Mutating a minibinder against a Methanobrevibacter DUF169 protein

The target is a DUF169 domain-containing protein from Methanobrevibacter.

Target sequence: MSSLETNQEYSKILEDNVKLTCKAVAVKLLASEEELPEGYDLIDEKVRHCEMIRKASYGEKFYSTIEQQSCLGGAGAIGLRDMPPKLASGEKYFELGRFKDLKTAKAATEKLSIIKERYWGIVYSPLDEATFKPDVVLIITEPVGGMKLAQTIVYSSGDKVRPNFAGIQSLCGDALANPFITGGVNFTLGCDGSRNAADIKDNEMTIGISGEKLEEVISNLQAI

Starting binder: GPRLVRLQPNIVVPAEEYDDQDLADHLQRVMRKYGVPPEIVALANARNLTPETLDTLEAAFRRLGEEGGPEAAAEAAAALDVVNELRRRRQ

Predicted complex (target, then binder):
């Protein structure tokens, strides 16, 4: 079965069993231009990674290099560039009033999930239009959808879900970098930046699923 | 030297290090802290920073400065500096 056929099947199973508010989004980090699948055009504007996720959740498909990424913190988290020094130190978040003091800001930023490898670009697609094997699938959904996905994780493991988020760098760090690095699933409630820039509604949350975990999540979703 | 913007009463930074969305997100945080109505808070979005929305944001922060206590007035003054920086970027 082609990647497209598999992704279409998975997308339908997600839509049928999880109360999605939009399309599930597939992403793939590209080591070079040669890895770019056919049929994905360069995005023709400079916007944030979280905006690119939202656009794909509404049906758009495209690729981006660092040149189209307006959020340098987001680009840093997903491996398109080095994290800017003032973001890495926590100084920028402190100056913007997000933390009590610099020590607290530094402690929080040191715990962020950041992809250390460098990538040439990233492709974004609705899952049901993705002709590539996803590195990560991102799902924007309501809490009931989050509950359903949590049930798929614990169904075969008997474990508890242990989300890793801090209300900053959510769609880049929490929902993409974290599952990419861990090979697992992470839940995030978002952040002010993504909610503002990417039209993340008050009642929406985001789940990132590693491509390595996707088949298991889908199989478990069908069993429950 | 670099153009400066006051983000908080006692914190002044080089303006070019903070893009429109950084500044808009910051304005939203200040507005939420002081209970500004959600429909006004939503106007502070980089995609929606027209002269009209900047005027509405300015009016909201002037009102906060006039009606709030000393802490609110100080934060409102800094927020007005951010509104003026955003306005400058669009001219």
């Amino acid at each position: 079965m082609s990647s497209l056929e598999t992704n279409q099947e998975y997308s339908k199973i997600l839509e049928d069993n999880v109360k999605l508010t939009c399309k599930a989004v597939a992403v793939k980090l590209l080591a070079s231009e040669e890895e770019l699948p056919e049929g994905y055009d360069l995005i023709d504007e400079k916007v944030r990674h979280c905006e690119m996720i939202r656009k794909a959740s509404y049906g758009e498909k495209f690729y981006s290099t660092i040149e189209q990424q307006s959020c340098l913190g987001g680009a840093g988290a997903i491996g398109l560039r080095d994290m800017p020094p003032k973001l890495a130190s926590g100084e920028k978040y402190f100056e913007l009033g997000r933390f009590k003091d610099l020590k607290t800001a530094k402690a929080a930023t040191e715990k962020l999930s950041i992809i250390k490898e460098r990538y040439w670009g990233i492709v974004y697609s609705p899952l049901d239009e993705a002709t590539f094997k996803p590195d990560v699938v991102l799902i924007i959904t309501e809490p009931v959808g989050g509950m359903k996905l949590a049930q798929t994780i614990v169904y075969s493991s008997g474990d508890k879900v242990r989300p890793n988020f801090a209300g900053i760098q959510s769609l880049c760090g929490d929902a993409l970098a974290n599952p990419f690095i861990t090979g697992g699933v992470n839940f995030t409630l978002g952040c002010d930046g993504s909610r503002n820039a990417a039209d993340i509604k008050d009642n929406e949350m985001t789940i990132g699923i590693s491509g390595e975990k996707l088949e298991e999540v889908i199989s478990n979703l069908q069993a429950i | 030297g670099p153009r400066l913007v006051r983000l908080q009463p006692n914190i002044v930074v080089p303006a070019e290090e903070y893009d429109d969305q950084d500044l808009a997100d910051h304005l939203q945080r200040v507005m939420r802290k002081y209970g500004v109505p959600p429909e006004i808070v939503a106007l502070a979005n980089a995609r929606n920073l027209t002269p009209e929305t900047l005027d509405t944001l300015e009016a909201a922060f002037r009102r906060l400065g006039e009606e709030g206590g000393p802490e609110a007035a100080a934060e409102a003054a800094a927020a007005l500096d951010v509104v003026n920086e955003l306005r400058r970027r669009r001219q």

All structures and binding effects described here are inferred by computation rather than observed.

Q: Round 1 tries N45Y on the starting binder. Its loop residue Asn45 touches target Asn196, hydrogen-bonding to both side chain and backbone. Quick sanity check: gain, loss, or wash?

A: A predicted loss. Tyr45 still rests against Asn196, but those hydrogen bonds vanish, as does one from the binder's Ala44 backbone. The ring probably cannot replace a small amide's polar contacts.

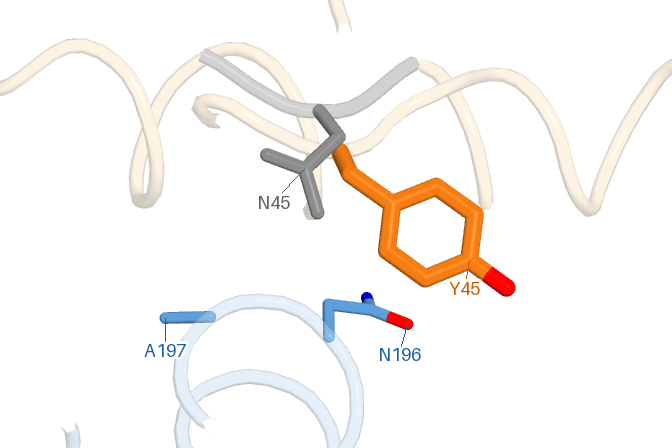
N45Y beside target Asn196 and Ala197, with the old side chain gray, the new one orange and target residues blue. Here and below, any dashes link polar atoms that lie close in one sampled model; some don't hold up in repeat predictions, and the text doesn't count them.

Q: Round 2 tries D25E. Asp25, in the binder's first helix, forms a salt bridge with target Arg48 and a hydrogen bond with Asn196. Is the variant better than, worse than, or the same as the running best?

A: Far worse, by prediction. Glu25 turns to target Arg98, Asp192 and the Gly193 backbone, and the binder's strands lose contacts with Phe94 and Leu96. The charge is unchanged, so aspartate's shorter reach seems to matter.

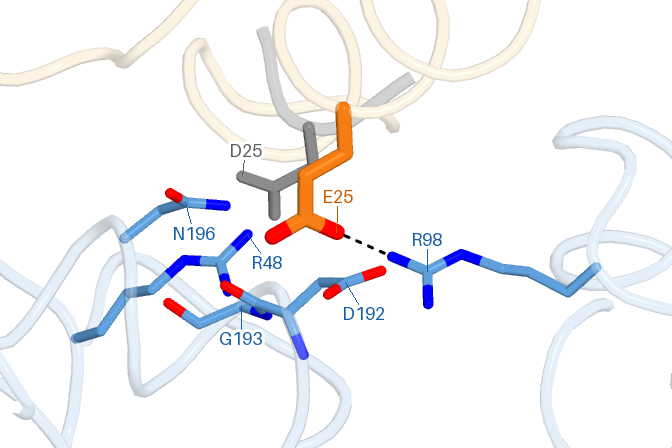
D25E with target Arg48, Arg98, Asp192, Gly193 and Asn196.

Q: Round 3 combines L7V and D25Y. Leu7, on the binder's first strand, lies against target Glu95 and Leu96, while Asp25 holds Arg48 and Asn196. What would you expect?

A: Expect much weaker binding. The model cannot place this variant reliably, so its contacts are unknown. Losing the carboxylate is a plausible cause, but the two mutations cannot be separated.

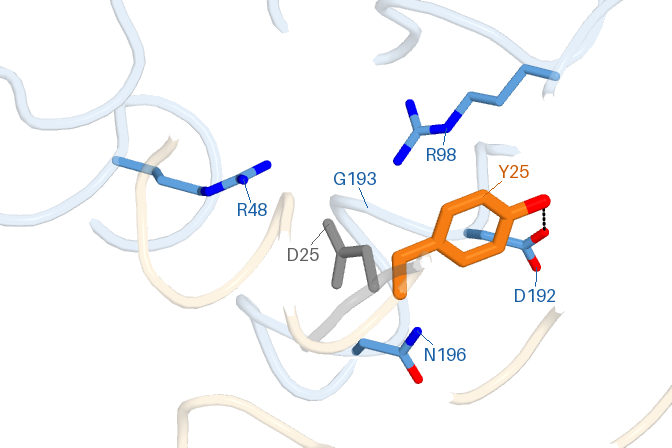
D25Y with target Arg48, Arg98, Asp192, Gly193 and Asn196.

Q: Round 4 tries D25S, again replacing the binder's link to target Arg48 and Asn196. Is it harmful or helpful?

A: Harmful, according to the prediction. Ser25 only grazes the target, and the binder's strands again lose contacts with Phe94 and Leu96. Serine is small and polar but cannot form a salt bridge, suggesting that this site needs charge as well as fit.

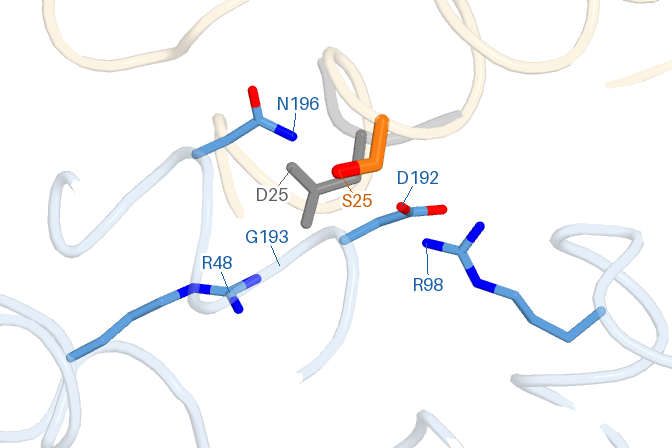
D25S with target Arg48, Arg98, Asp192, Gly193 and Asn196.

Q: Round 5 pairs D19L with R32L. The binder's loop residue Asp19 forms a salt bridge with target Arg48, and Arg32 in the first helix forms one with target Asp192. What might this do to binding strength, if anything?

A: Probably weaken it greatly. No trustworthy bound arrangement emerges. Leucine can form neither salt bridge, though which substitution costs more is unclear.

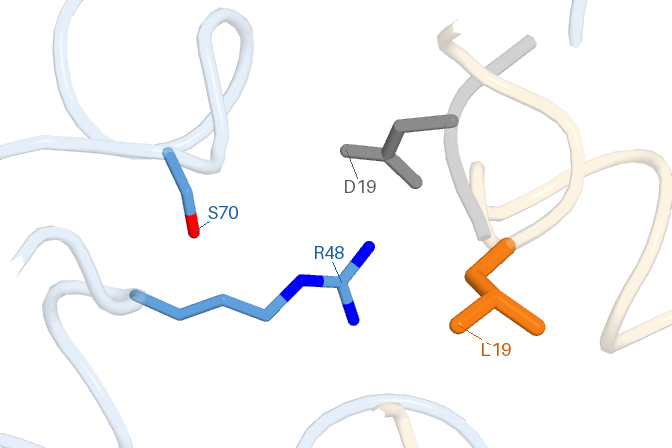
D19L near target Arg48 and Ser70, with the variant laid onto the earlier design's pose.

Q: Round 6 tries R47W in a binder loop, where Arg47 forms a salt bridge with target Glu51. Gain, loss, or wash?

A: A computed loss. Trp47 finds no lasting partner, and binder Leu7, Arg32 and Ala44 also lose contacts. This charged patch appears to suit a positive side chain better than a large ring.

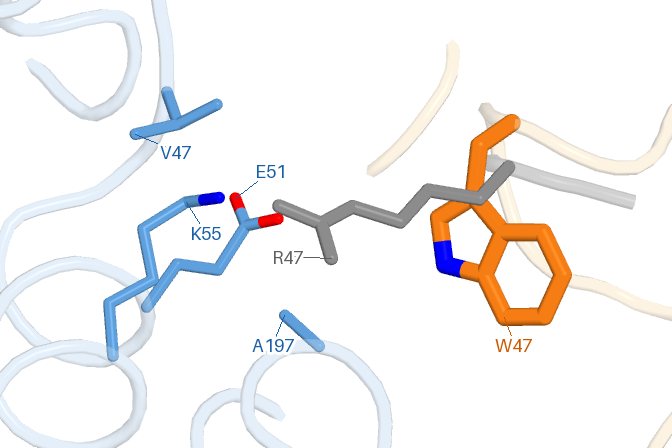
R47W with target Val47, Glu51, Lys55 and Ala197.

Q: Round 7 combines I11N and R29Y. Ile11, on the binder's second strand, sits against target Phe94 and Glu95. Arg29, in the first helix, touches target Gly97 and hydrogen-bonds to the Leu96 backbone. Better, worse, or the same?

A: Far worse in the model. Asn11 keeps only Glu95, Tyr29 keeps only Gly97, and binder Gln8 loses its hydrogen bonds to the Phe94 and Glu95 backbone. The strands' hold seems loosened, but neither mutation can be singled out.

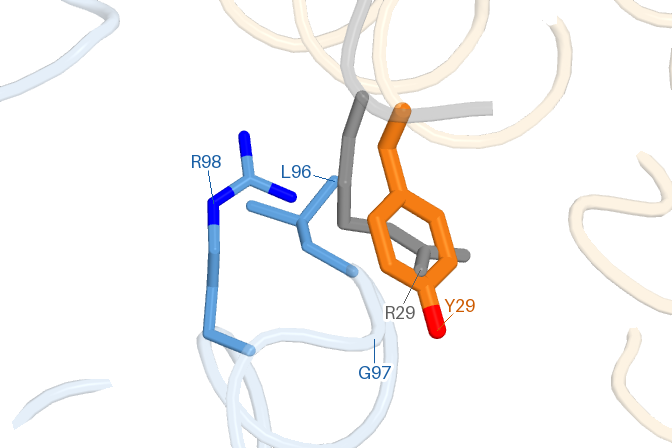
R29Y with target Leu96, Gly97 and Arg98.

Q: Round 8 tries D22Y. Asp22, in the binder's first helix, forms salt bridges with target Arg48 and Lys92. What would you expect?

A: Expect weaker binding. Tyr22 leans against Lys92 and Leu96, while binder Tyr18 loses its hydrogen bond to target Lys86. Ring contact probably repays too little of the lost charge attraction.

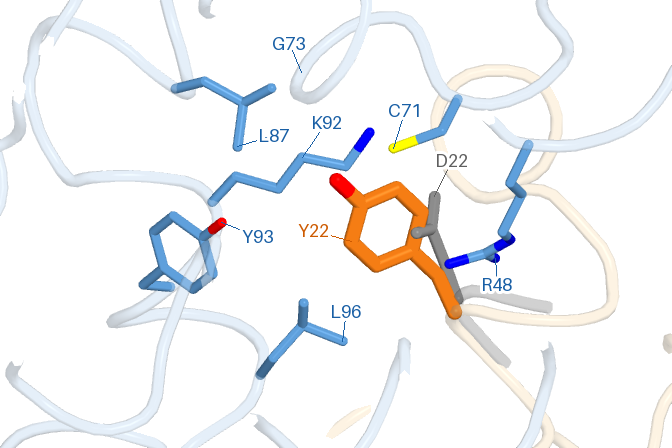
D22Y with target residues including Arg48, Lys92 and Leu96.

Q: Round 9 tries E17R. The binder's loop residue Glu17 forms a salt bridge with target Lys86, and its backbone hydrogen-bonds to Lys92. Harmful or helpful?

A: Neither, the prediction suggests. Arg17 brings a positive charge up against Lys86 but gains a salt bridge with target Glu95. With both charges nearby, the effects may cancel. The starting design remains the running best.

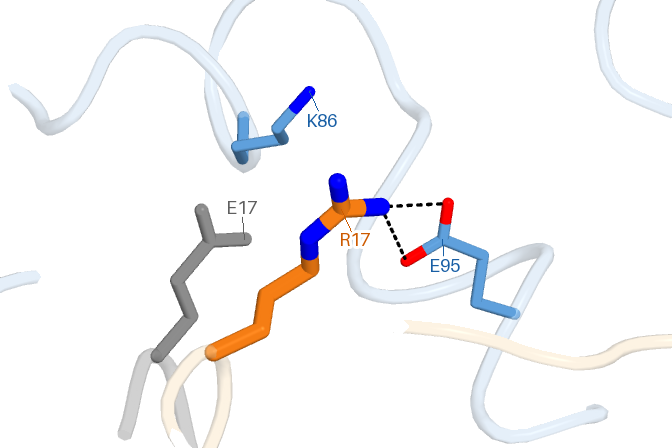
E17R with target Lys86 and Glu95.

Q: Round 10 tries A44R in the binder's second helix, where the Ala44 backbone hydrogen-bonds to target Asn196. What would you expect this to do to binding strength?

A: Probably little. Arg44 touches Asn196 and hydrogen-bonds to the target backbone at Arg195 and Ile200. Meanwhile, binder Asn45 trades its bonds to Asn196 for one to the Ala197 backbone. This looks like an even exchange, and the mutation is not kept.

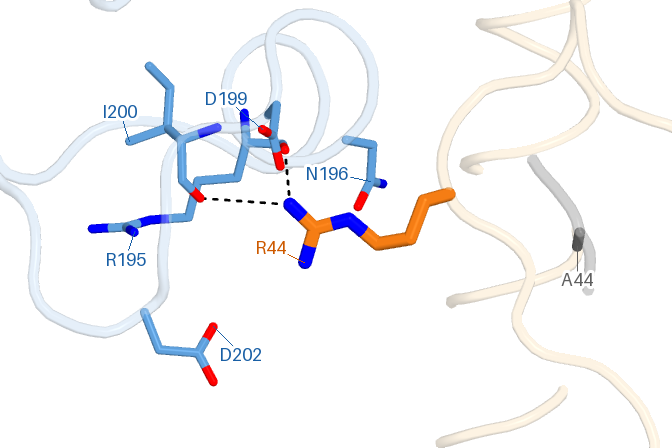
A44R near target Arg195, Asn196 and Ile200, with the old binder laid onto the new pose.

Q: Round 11 tries Q28F. Gln28, in the binder's first helix, touches and hydrogen-bonds to target Asn196. Quick check: gain, loss, or wash?

A: A predicted gain, and Q28F enters the running best. Phe28 spreads across target Asp192, Arg195 and Asn196. Binder Arg32 switches from Asp192 to Asp202, and Arg29 now touches Asp192. Even polar side chains offer carbon surfaces to a ring, and covering them apparently outweighs the lost hydrogen bonding to Asn196 and binder Asp19's lost salt bridge.

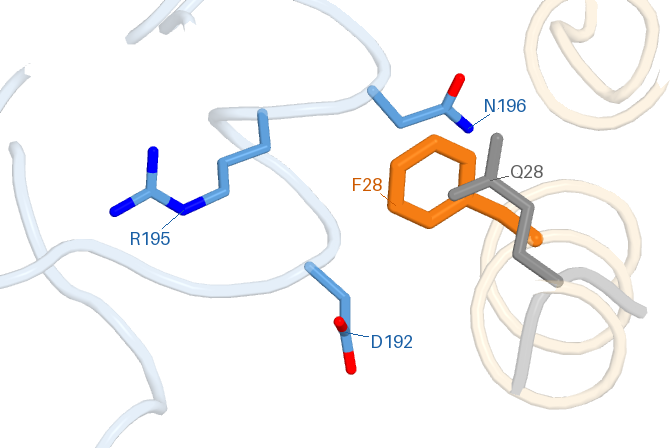
Q28F with target Asp192, Arg195 and Asn196.

Q: Round 12 tries R29Y on the new running best. Binder Arg29 hydrogen-bonds to the target's Leu96 backbone and touches Gly97, Asp192 and the similarly charged Arg98. Better, worse, or the same?

A: Better, by prediction, and it is carried forward. Tyr29 lies against Arg98 and Asp192, and binder Gln8 gains contact with Gly97. The ring likely keeps useful contact while removing repulsion. Round 7 differed in having Asn11 and lacking Phe28, and either could explain the contrast.

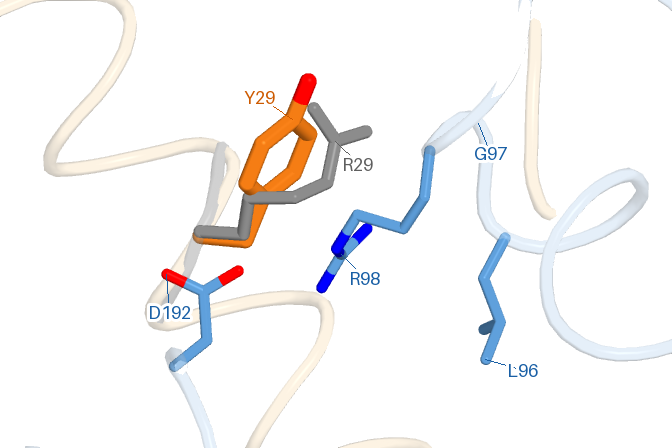
R29Y with target Leu96, Gly97, Arg98 and Asp192.

Q: Round 13 combines I11L and R32Q. Binder Ile11 rests against target Phe94 and Glu95, and Arg32 pairs with target Asp202. What would you expect?

A: Expect much weaker binding. Leu11 loses Phe94, binder Leu7 loses Glu95, and Gln32 swaps the salt bridge for a hydrogen bond to Asp192. Altered shape, lost charge or both could be responsible.

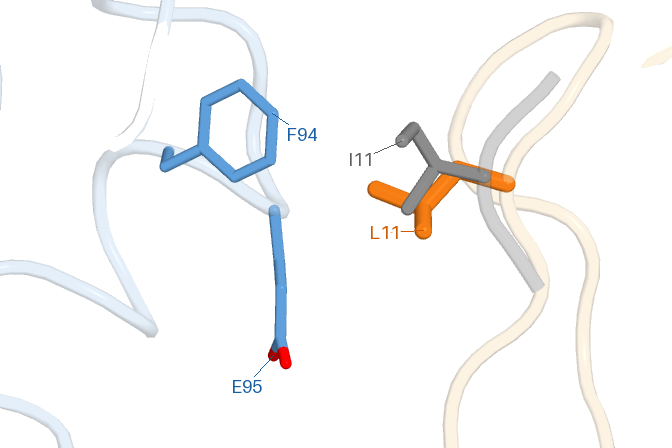
I11L with target Phe94 and Glu95.

Q: Round 14 tries L7Q on the binder's first strand, where Leu7 touches target Glu95. Is it harmful or helpful?

A: Very harmful, in the model. Gln7 merely brushes target Lys100. Binder Gln8 loses its bonds to the target backbone, while binder Asn10 and Pro14 pick up Phe94 and Glu95, respectively. The nonpolar leucine may help keep the strands in position.

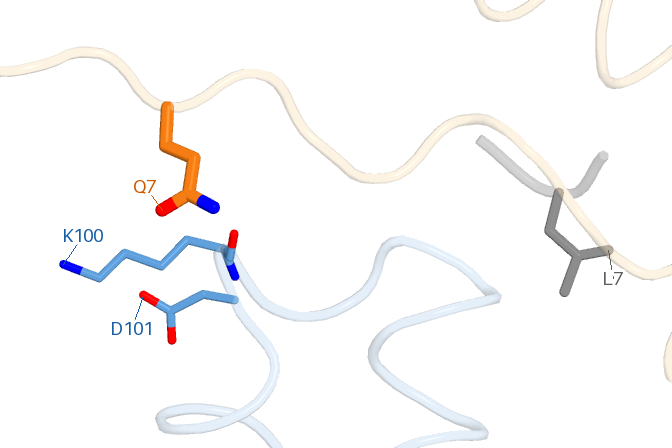
L7Q near target Lys100 and Asp101, with the old binder laid onto the new pose.

Q: Round 15 tries R32A, replacing the binder residue that forms a salt bridge with target Asp202. What would this do to binding strength, if anything?

A: Probably weaken it greatly. Ala32 makes no consistent contact, and no other contacts are lost. That points to the long, positive side chain itself, in keeping with the paired mutations that replaced it with leucine or glutamine.

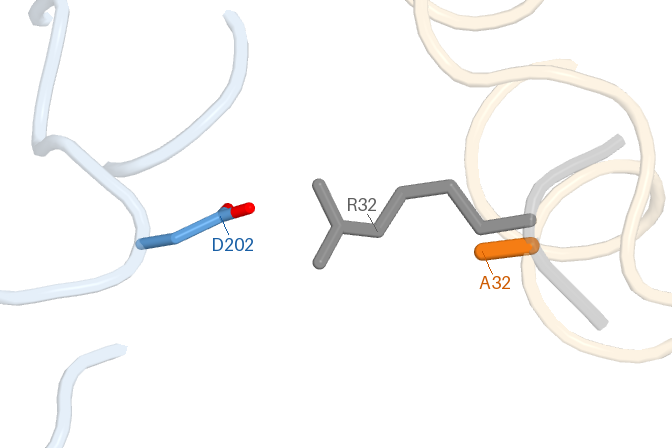
R32A with target Asp202.

Q: Round 16 tries D25P. Binder Asp25 still links target Arg48 and Asn196. Gain, loss, or wash?

A: A large predicted loss. Pro25 hardly reaches either partner, and new hydrogen bonds from binder Tyr18, Gln21 and Tyr29 do not compensate. Proline removes the short carboxylate and may also distort the helix.

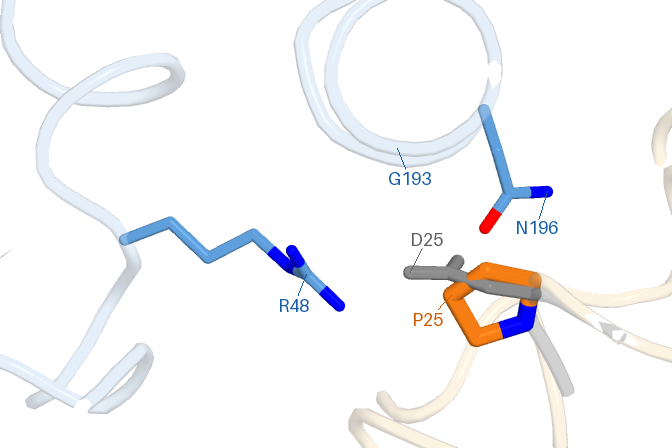
D25P with target Arg48, Gly193 and Asn196.

Q: Round 17 combines D22E and A24S in the binder's first helix. Asp22 now pairs only with target Lys92, and Ala24 just skims target Asn196. Better, worse, or the same as the running best?

A: Better, as computed, and both are kept. Glu22 retains the salt bridge and also lies along Lys92, while Ser24 only grazes Arg48 and Asn196. Binder Glu17 gains contacts with Lys86 and Lys92, and Asn45 takes over Ala44's backbone bond to Asn196. A longer acid may fit Lys92 well, but neither mutation is tested alone.

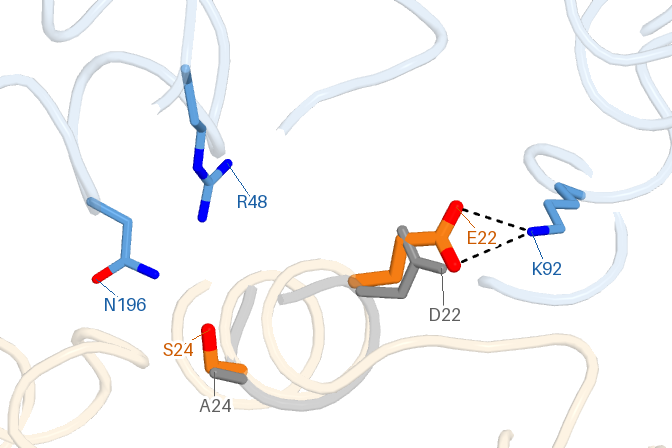
D22E and A24S with target Arg48, Lys92 and Asn196.

Q: Round 18 tries H26E. His26, in the binder's first helix, rests on target Leu96 and hydrogen-bonds to its backbone. What would you expect?

A: Expect much weaker binding. Glu26 leaves Leu96 for a salt bridge with target Arg98. Binder Gln8 shifts its bonding from the Phe94 and Glu95 backbone to that of Leu96, and Tyr29 loses Asp192. The new charge pair seems to pull the interface out of alignment.

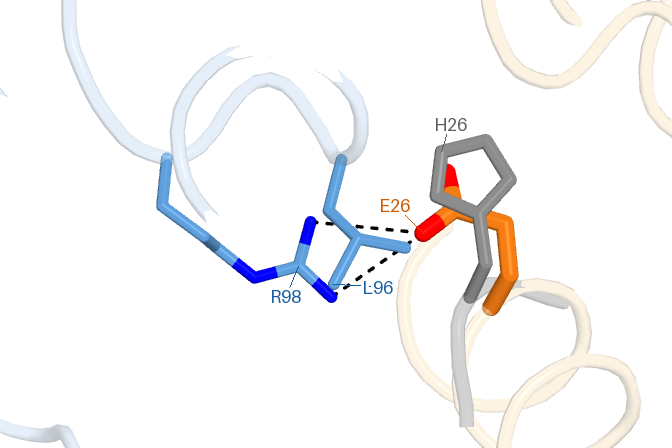
H26E with target Leu96 and Arg98.

The best design overall comes from round 17 and carries D22E, A24S, Q28F and R29Y. It is predicted to bind far better than the starting binder, with a confidently modelled interface.

Final binder: GPRLVRLQPNIVVPAEEYDDQELSDHLFYVMRKYGVPPEIVALANARNLTPETLDTLEAAFRRLGEEGGPEAAAEAAAALDVVNELRRRRQ

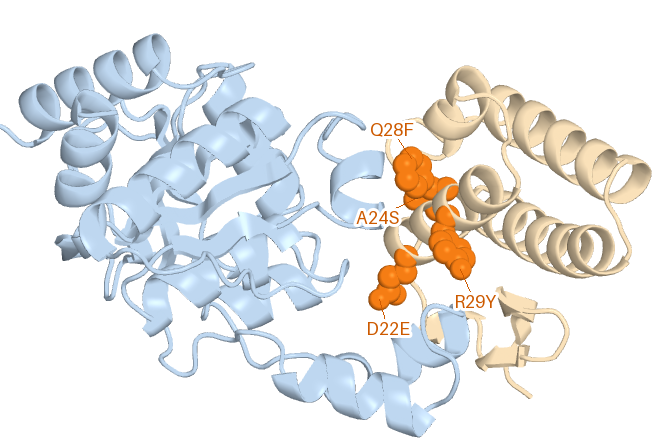
The whole final complex, with the target pale blue, the binder pale orange and side chains that differ from the start as orange spheres.

Against this target, the predictions favor a first helix with precisely placed charges: aspartate at binder position 25 for target Arg48 and Asn196, an acid at 22 for Lys92, and arginine at 32 for Asp202. They favor aromatic rings at binder positions 28 and 29, covering target Asp192, Arg195, Asn196 and Arg98, and His26 against target Leu96.

On the binder's strands, the favored arrangement has nonpolar Leu7 and Ile11 along the target's Phe94 to Leu96 stretch, with Gln8 bonding to its backbone, although position 11 is only tested in pairs. In the loop after the second helix, it keeps Asn45 for target Asn196 and Arg47 for target Glu51. Binder positions 17 and 44 each tolerate arginine. The predictions argue against replacing Asp25, even with glutamate, shortening Arg32 to alanine, putting rings at 22, 45 or 47, and introducing glutamine at 7 or glutamate at 26.